The target is D-serine dehydratase transcriptional activator from Gammaproteobacteria, or possibly one domain of it. The site is a mostly helical surface, with an aromatic patch flanked by basic residues and an acidic stretch nearby.

Target sequence: METLKELGTRLLNGWQLSKLYTFEVAARHESFALAAEELSLTPSAVSHRINQLEEELGIQLFVRSHRKVELTHEGKRVFWALKVLAG

Starting nanobody (VHH), with both chains numbered sequentially: QVQLQESGGGLVQAGGSLRLSCAASGTIYRIDYTGWYRQAPGKERELVAGILSSGSTDYADSVKGRFTISRDNAKNTVYLQMNSLKPEDTAVYYCAVNARETDNIKVSRDYWGQGTQVTVSS

A model of the two together, with the target as the first chain:
Amino acid sequence: METLKELGTRLLNGWQLSKLYTFEVAARHESFALAAEELSLTPSAVSHRINQLEEELGIQLFVRSHRKVELTHEGKRVFWALKVLAG
Amino acid sequence: QVQLQESGGGLVQAGGSLRLSCAASGTIYRIDYTGWYRQAPGKERELVAGILSSGSTDYADSVKGRFTISRDNAKNTVYLQMNSLKPEDTAVYYCAVNARETDNIKVSRDYWGQGTQVTVSS
Repeated sequence: METLKELGTRLLNGWQLSKLYTFEVAARHESFALAAEELSLTPSAVSHRINQLEEELGIQLFVRSHRKVELTHEGKRVFWALKVLAG
Repeated sequence: QVQLQESGGGLVQAGGSLRLSCAASGTIYRIDYTGWYRQAPGKERELVAGILSSGSTDYADSVKGRFTISRDNAKNTVYLQMNSLKPEDTAVYYCAVNARETDNIKVSRDYWGQGTQVTVSS
């Protein structure tokens, strides 16, 4: 079982931190549109950053179905781990 | 300002139960999520349970089936029901809330409580 600490260690470069922030906002709202509003991006730009992050991590963070934005098990682990690191 | 008050901690024998409360007060437009975390001496702080505004929940593996997070929106209070407590659950438990004081989606902030001690004896 990979710990969230190990994932955090792999993700601490500047490009990945920006994508992690995009992920945090999208996860908090469970909406790419609302995340785009908060970040002053388009929804497609949000989706693109999430896709890139998922490729880099080798895991899926969101369930891809029918306009729903829902965290996977791994997505929940990453989201809540960010709150430990930030706090 | 948003203030958090944790309560419900204490000393309990193994196998017992406790219910923690996290009451948020002050200027609150919306709470986006609440998490319960814990930190034992010499260990890093870890997530215990979290709940998003949608009602979606997550739990640490070590507490699944024993702990339940729930929310009372009318009171801006989140609860952690802890059943079948074990000595390894001994820690200071903190609630953390992400909230906005206004309808401006861009100004969410994280707030942390002072912590409440839970001690589980053998």

Every structure and verdict here comes from prediction rather than measurement.

At the start, binder Y33, L47, L52 and D58 surround target W80, while I105 and K106 in CDR3 reach the region around target E38. Each step makes swaps in the incumbent, the best design so far.

### Step 1: L52D, I105G

The binder bearing L52D and I105G is predicted to fall far short of the incumbent. Binder L52 rests on target E30, F79 and W80, and I105 on target H29, L34, E37 and E38. The variant cannot be placed reliably, so blaming the loss of this packing is an inference.

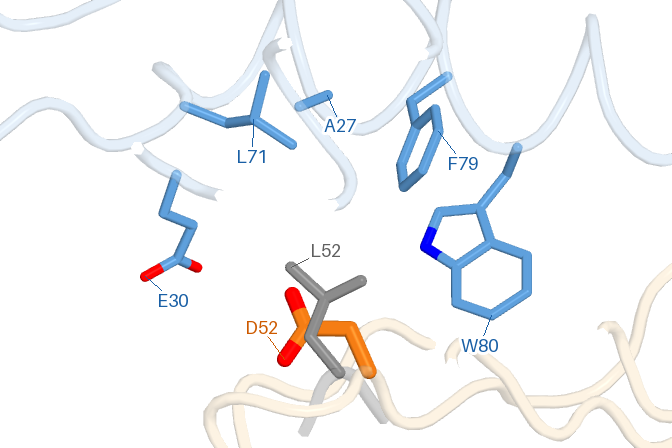
L52D near target E30, F79 and W80, with the old side chain gray, the new one orange and target residues blue. The close-ups each come from a single predicted structure, whose polar contacts are dashed; some don't hold up in repeat predictions, and the text doesn't count them.

### Step 2: L52Y, D58E

With L52Y and D58E, the complex is expected to form much less readily. Both side chains grow beside target W80, which may crowd it, but there is no trustworthy structure to check.

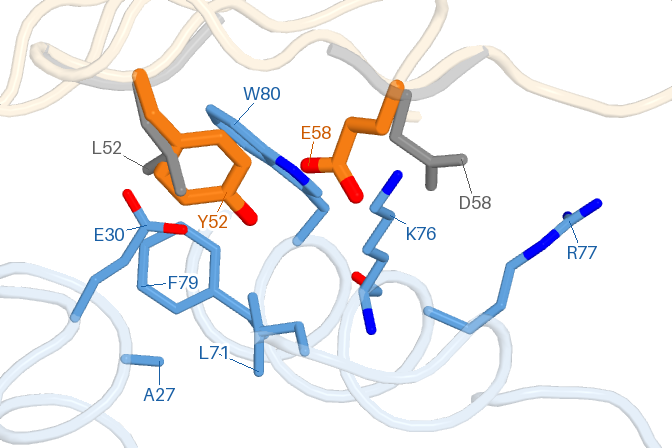
L52Y and D58E laid onto the earlier pose, near target E30, K76 and W80.

### Step 3: Y33L, G35L

Against the incumbent, Y33L and G35L are predicted to leave binding about unchanged. Binder L33 keeps the packing on target F79, W80 and K83, but loses target R28 and the tyrosine's hydrogen bond to K83. Binder L35 adds contact with W80. Gains and losses seem to cancel, and the incumbent stays.

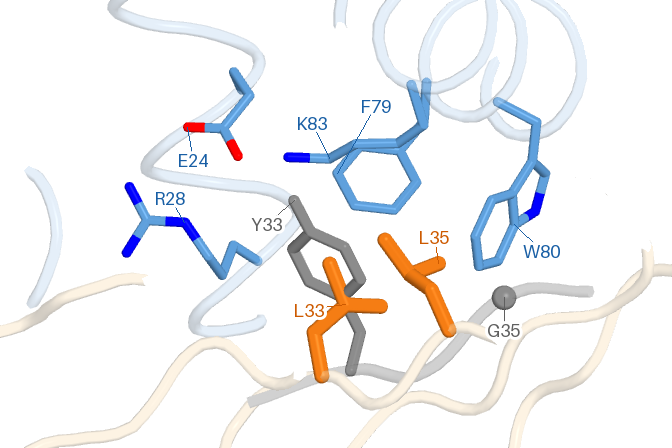
Y33L and G35L beside target R28, F79, W80 and K83.

### Step 4: D58F, K106R

After D58F and K106R, predicted affinity is much higher. Binder F58 keeps contact with target K76 and W80 and adds R77, plausibly because a ring suits both tryptophan and the aliphatic stems of basic residues. Binder R106 retains the lysine's contacts with target E38 and S40 and, with more donor groups, also hydrogen-bonds to the backbone of target E37 and E38. Neither swap is tested alone, and both carry forward.

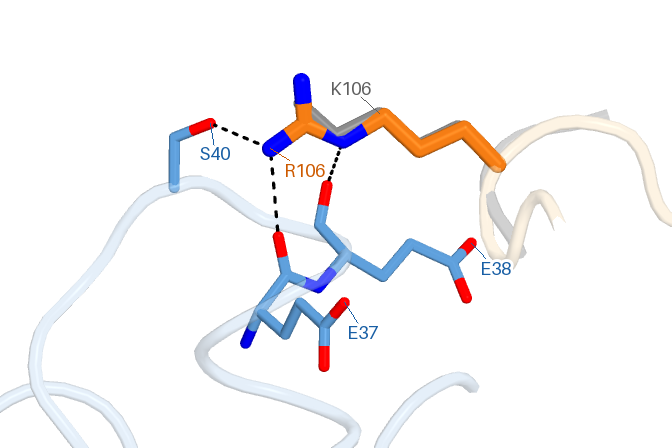
K106R beside target E37, E38 and S40.

### Step 5: D32L, G50L, I51L

D32L, G50L and I51L: a far worse binder in the model. Binder L32 adds target H29, and L51 makes no lasting contact. Binder L50 pushes against target F79, W80 and K83, while binder Y33 and L52 lose W80 and T57 loses its hydrogen bond to target K76. Filling the glycine's space seems to displace its neighbours.

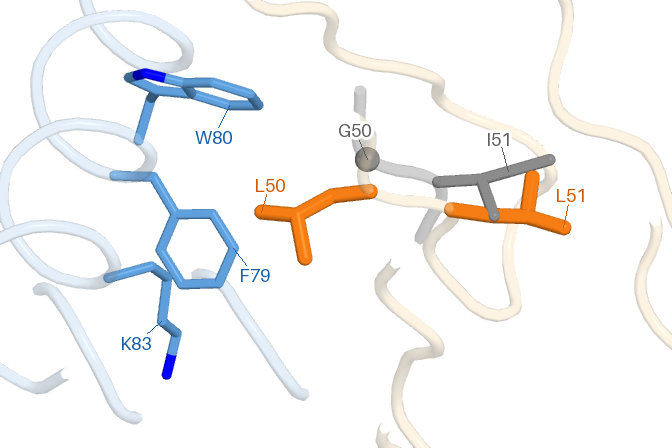
G50L and I51L with target F79, W80 and K83.

### Step 6: G35K, F58N

The binder bearing G35K and F58N is predicted to underperform the incumbent badly. Binder K35 reaches target W80, but N58 loses the ring's hold on target K76 and R77, and the salt bridge from binder D61 to R77 disappears. Either the missing ring or a charge against tryptophan could be responsible.

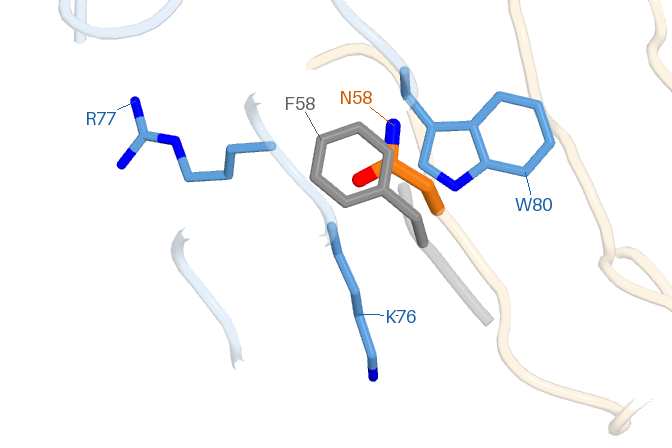
F58N beside target K76, R77 and W80.

### Step 7: I51F, I105T

With I51F and I105T, the modelled complex forms less readily. Binder position 51 still only grazes target W80, while the smaller, polar T105 gives up the isoleucine's packing. Binder D32 gains a salt bridge to target R28, and binder R100 one to target E38, but R100 also approaches the like-charged R28, and CDR2 loses contacts with target E30.

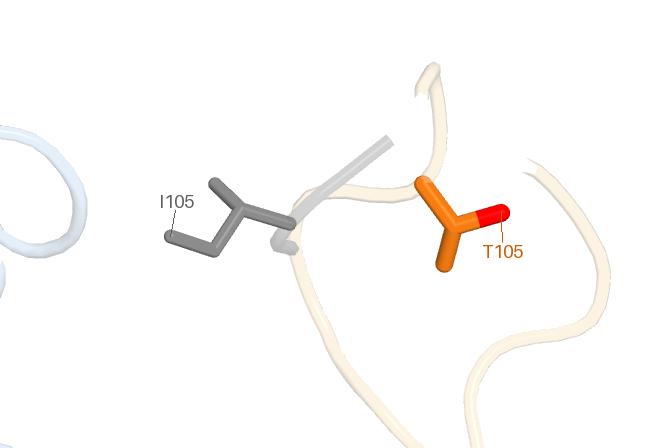
I105T, with the old binder laid onto the new pose and no target residue near enough to draw.

### Step 8: L52W, I105F, R106I

Against the incumbent, L52W, I105F and R106I are predicted to make a poorer binder. Binder W52 adds target L71, K76 and a hydrogen bond to the A27 backbone. However, binder F105 finds no stable contact, and I106 touches target E38 without the arginine's hydrogen bonds. The CDR3 losses may outweigh any gain.

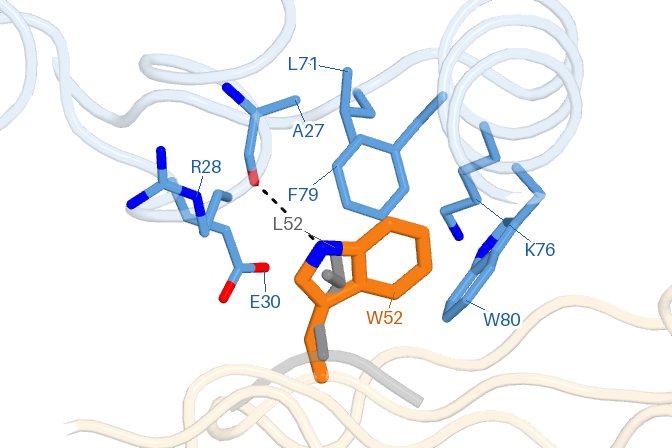
L52W among target A27, E30, L71, K76, F79 and W80.

### Step 9: D32R, G50I

After D32R and G50I, computed affinity is much lower, and no dependable binding mode emerges. Binder D32 lies against target R28, so arginine there could be repelled, while I50 may crowd target W80.

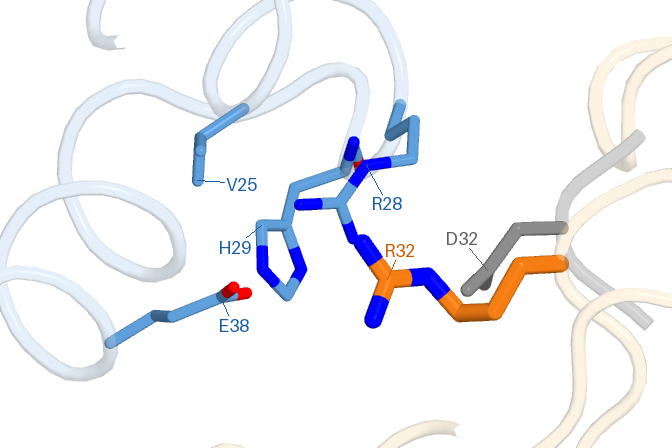
D32R near target R28, H29 and E38.

### Step 10: I105V

I105V: a better binder by prediction, and the new incumbent. Binder V105 keeps target H29, E37 and E38 but no longer reaches L34, and binder S53 loses its hydrogen bond to target E30. The contacts do not explain the gain, though the shorter branched side chain may fit more easily.

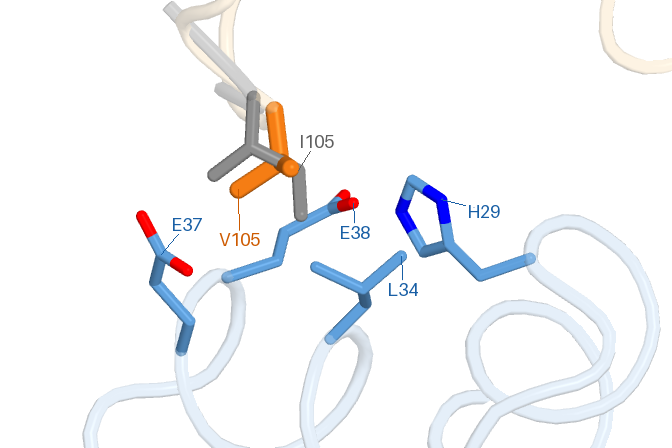
I105V beside target H29, L34, E37 and E38.

### Step 11: D32Y, T34S, R106Y

The binder bearing D32Y, T34S and R106Y is predicted to trail the incumbent by a wide margin. Binder Y32 spreads from target R28 onto H29, and S34 stays peripheral. Binder Y106 only brushes target E38, the arginine's hydrogen bonds are gone and V105 loses its packing, suggesting that CDR3 has come loose.

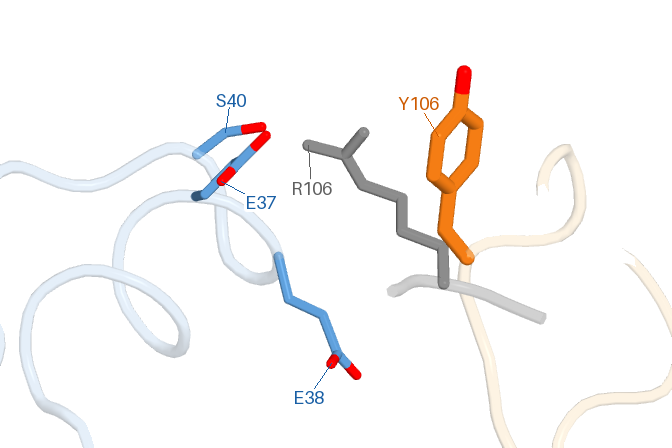
R106Y with target E37, E38 and S40.

### Step 12: D32E, Y33E, G50N

With D32E, Y33E and G50N, the complex is predicted to form far less readily, and its geometry is uncertain. Acids might seem to suit target R28 and K83, but E33 removes a ring that also covers target F79 and W80. Binder N50 may add crowding.

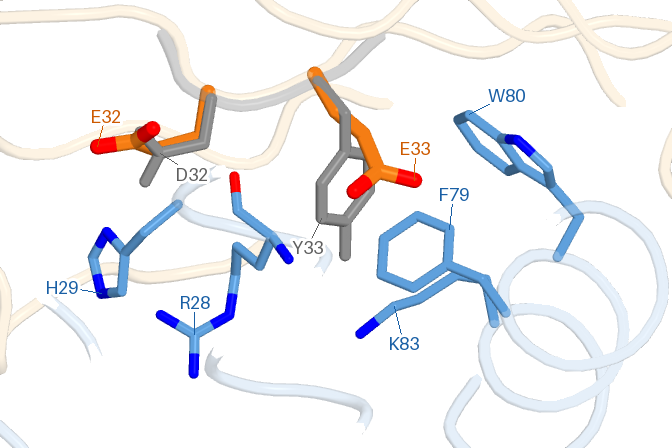
Y33E and D32E laid onto the earlier pose, near target R28, F79, W80 and K83.

### Step 13: D32L, T34S, R106Y

Against the incumbent, D32L, T34S and R106Y are predicted to leave binding much the same, and they are not kept. Binder V105 again loses its packing, but Y106 now lies on target L34, E37 and E38, with a backbone hydrogen bond to H29. Binder L32 stays on target R28, to which binder S108 now hydrogen-bonds. Only position 32 differs from step 11, so in this background the model prefers leucine to tyrosine there.

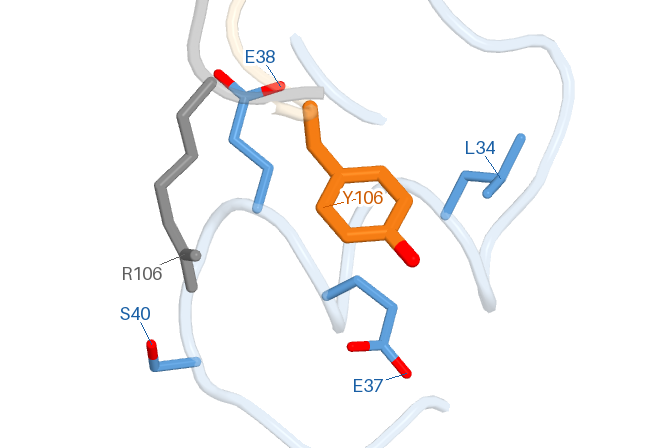
R106Y with target L34, E37, E38 and S40.

### Step 14: D32L, Y33H, S53N

After D32L, Y33H and S53N, expected affinity is higher. Binder L32 keeps target R28, and the smaller ring of H33 still covers target R28, F79, W80 and K83. New hydrogen bonds join the binder's N53 backbone to target E30, binder S108 to target R28, and binder R45 to the target V84 backbone, although V105 leaves target H29. The swaps carry forward together, with no way to divide the credit.

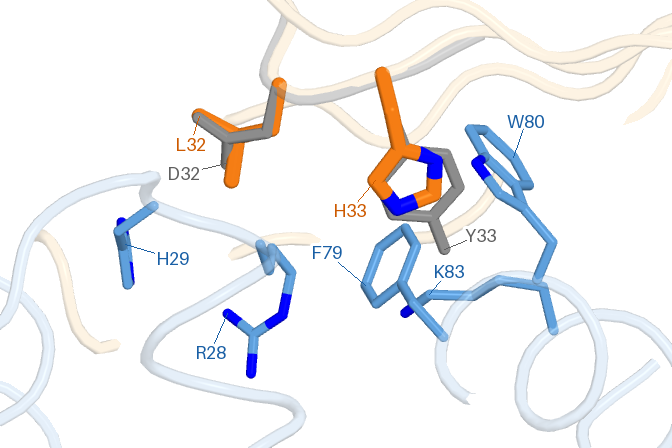
Y33H and D32L beside target R28, F79, W80 and K83.

### Step 15: F58Y, V105S

F58Y and V105S: a worse binder, as computed. Binder Y58 keeps the phenylalanine's partners, but S105 lets go of target E37 and E38, and neighbouring R106 loses hydrogen bonds to target E38 and S40. That points toward the serine without clearing the tyrosine.

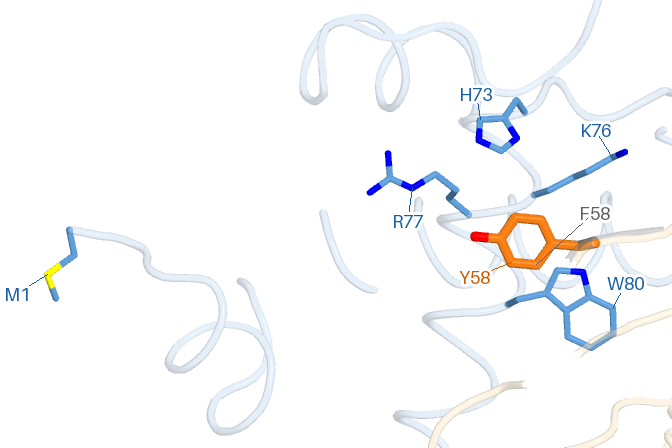
F58Y beside target K76, R77 and W80.

### Step 16: G50L, L52V, S108G

The binder bearing G50L, L52V and S108G is predicted to perform far below the incumbent. It sits differently, with L50 against target F79 and K83, V52 trading target E30 and W80 for R28, and H33 leaving F79 and W80. Binder G108 lacks the hydroxyl that bonded to target R28. As in step 5, bulk at position 50 accompanies disrupted aromatic packing.

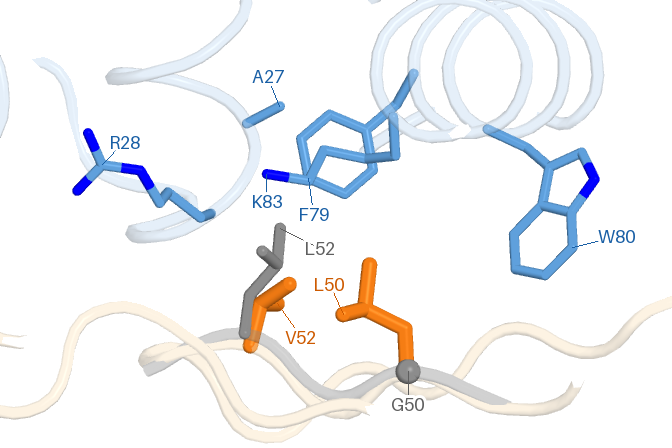
L52V and G50L near target R28, F79, W80 and K83, with the old binder laid onto the new pose.

### Step 17: F58Y, V105Y, R106K

With F58Y, V105Y and R106K, the complex is expected to form less readily. Binder Y58 again keeps its partners, but Y105 holds only target E37. Binder K106 touches target E38 without the arginine's hydrogen bonds, suggesting that positive charge alone does not reproduce that grip.

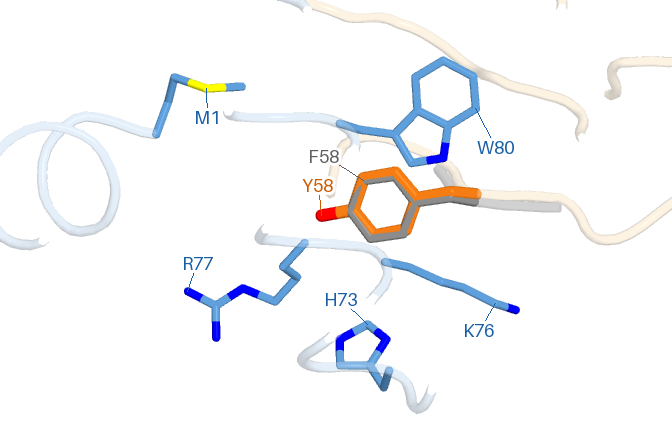
F58Y near target H73, K76, R77 and W80.

### What this target wants

The best design is the incumbent from step 14, carrying D32L, Y33H, S53N, D58F, I105V and K106R. It is predicted to bind far better than the start, through a confidently modelled interface.

Final sequence: QVQLQESGGGLVQAGGSLRLSCAASGTIYRILHTGWYRQAPGKERELVAGILNSGSTFYADSVKGRFTISRDNAKNTVYLQMNSLKPEDTAVYYCAVNARETDNVRVSRDYWGQGTQVTVSS

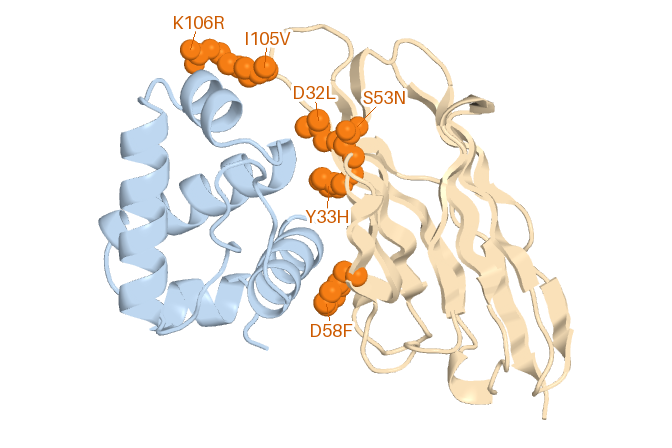
The final complex, with the target pale blue, the binder pale orange and side chains changed from the start as orange spheres.

The predictions favor a binder that surrounds target F79 and W80 with a ring such as histidine at 33, leucine at 52 and phenylalanine at 58, the last also covering target K76 and R77. Around this core, they favor leucine at 32 and serine at 108 against target R28, hydrogen bonds from 53 and 54 to target E30, and the salt bridge from binder D61 to target R77. At target E37 and E38, the preferred pair is a small branched hydrophobe at 105, valine over isoleucine, and a hydrogen-bonding arginine at 106.

The cautions are less certain, because they come from combined swaps. The predictions favor keeping glycine at binder position 50, where every replacement belongs to a far worse design. They also favor avoiding glycine, polar or aromatic residues at 105, small polar residues at 58, and tyrosine or arginine at 32.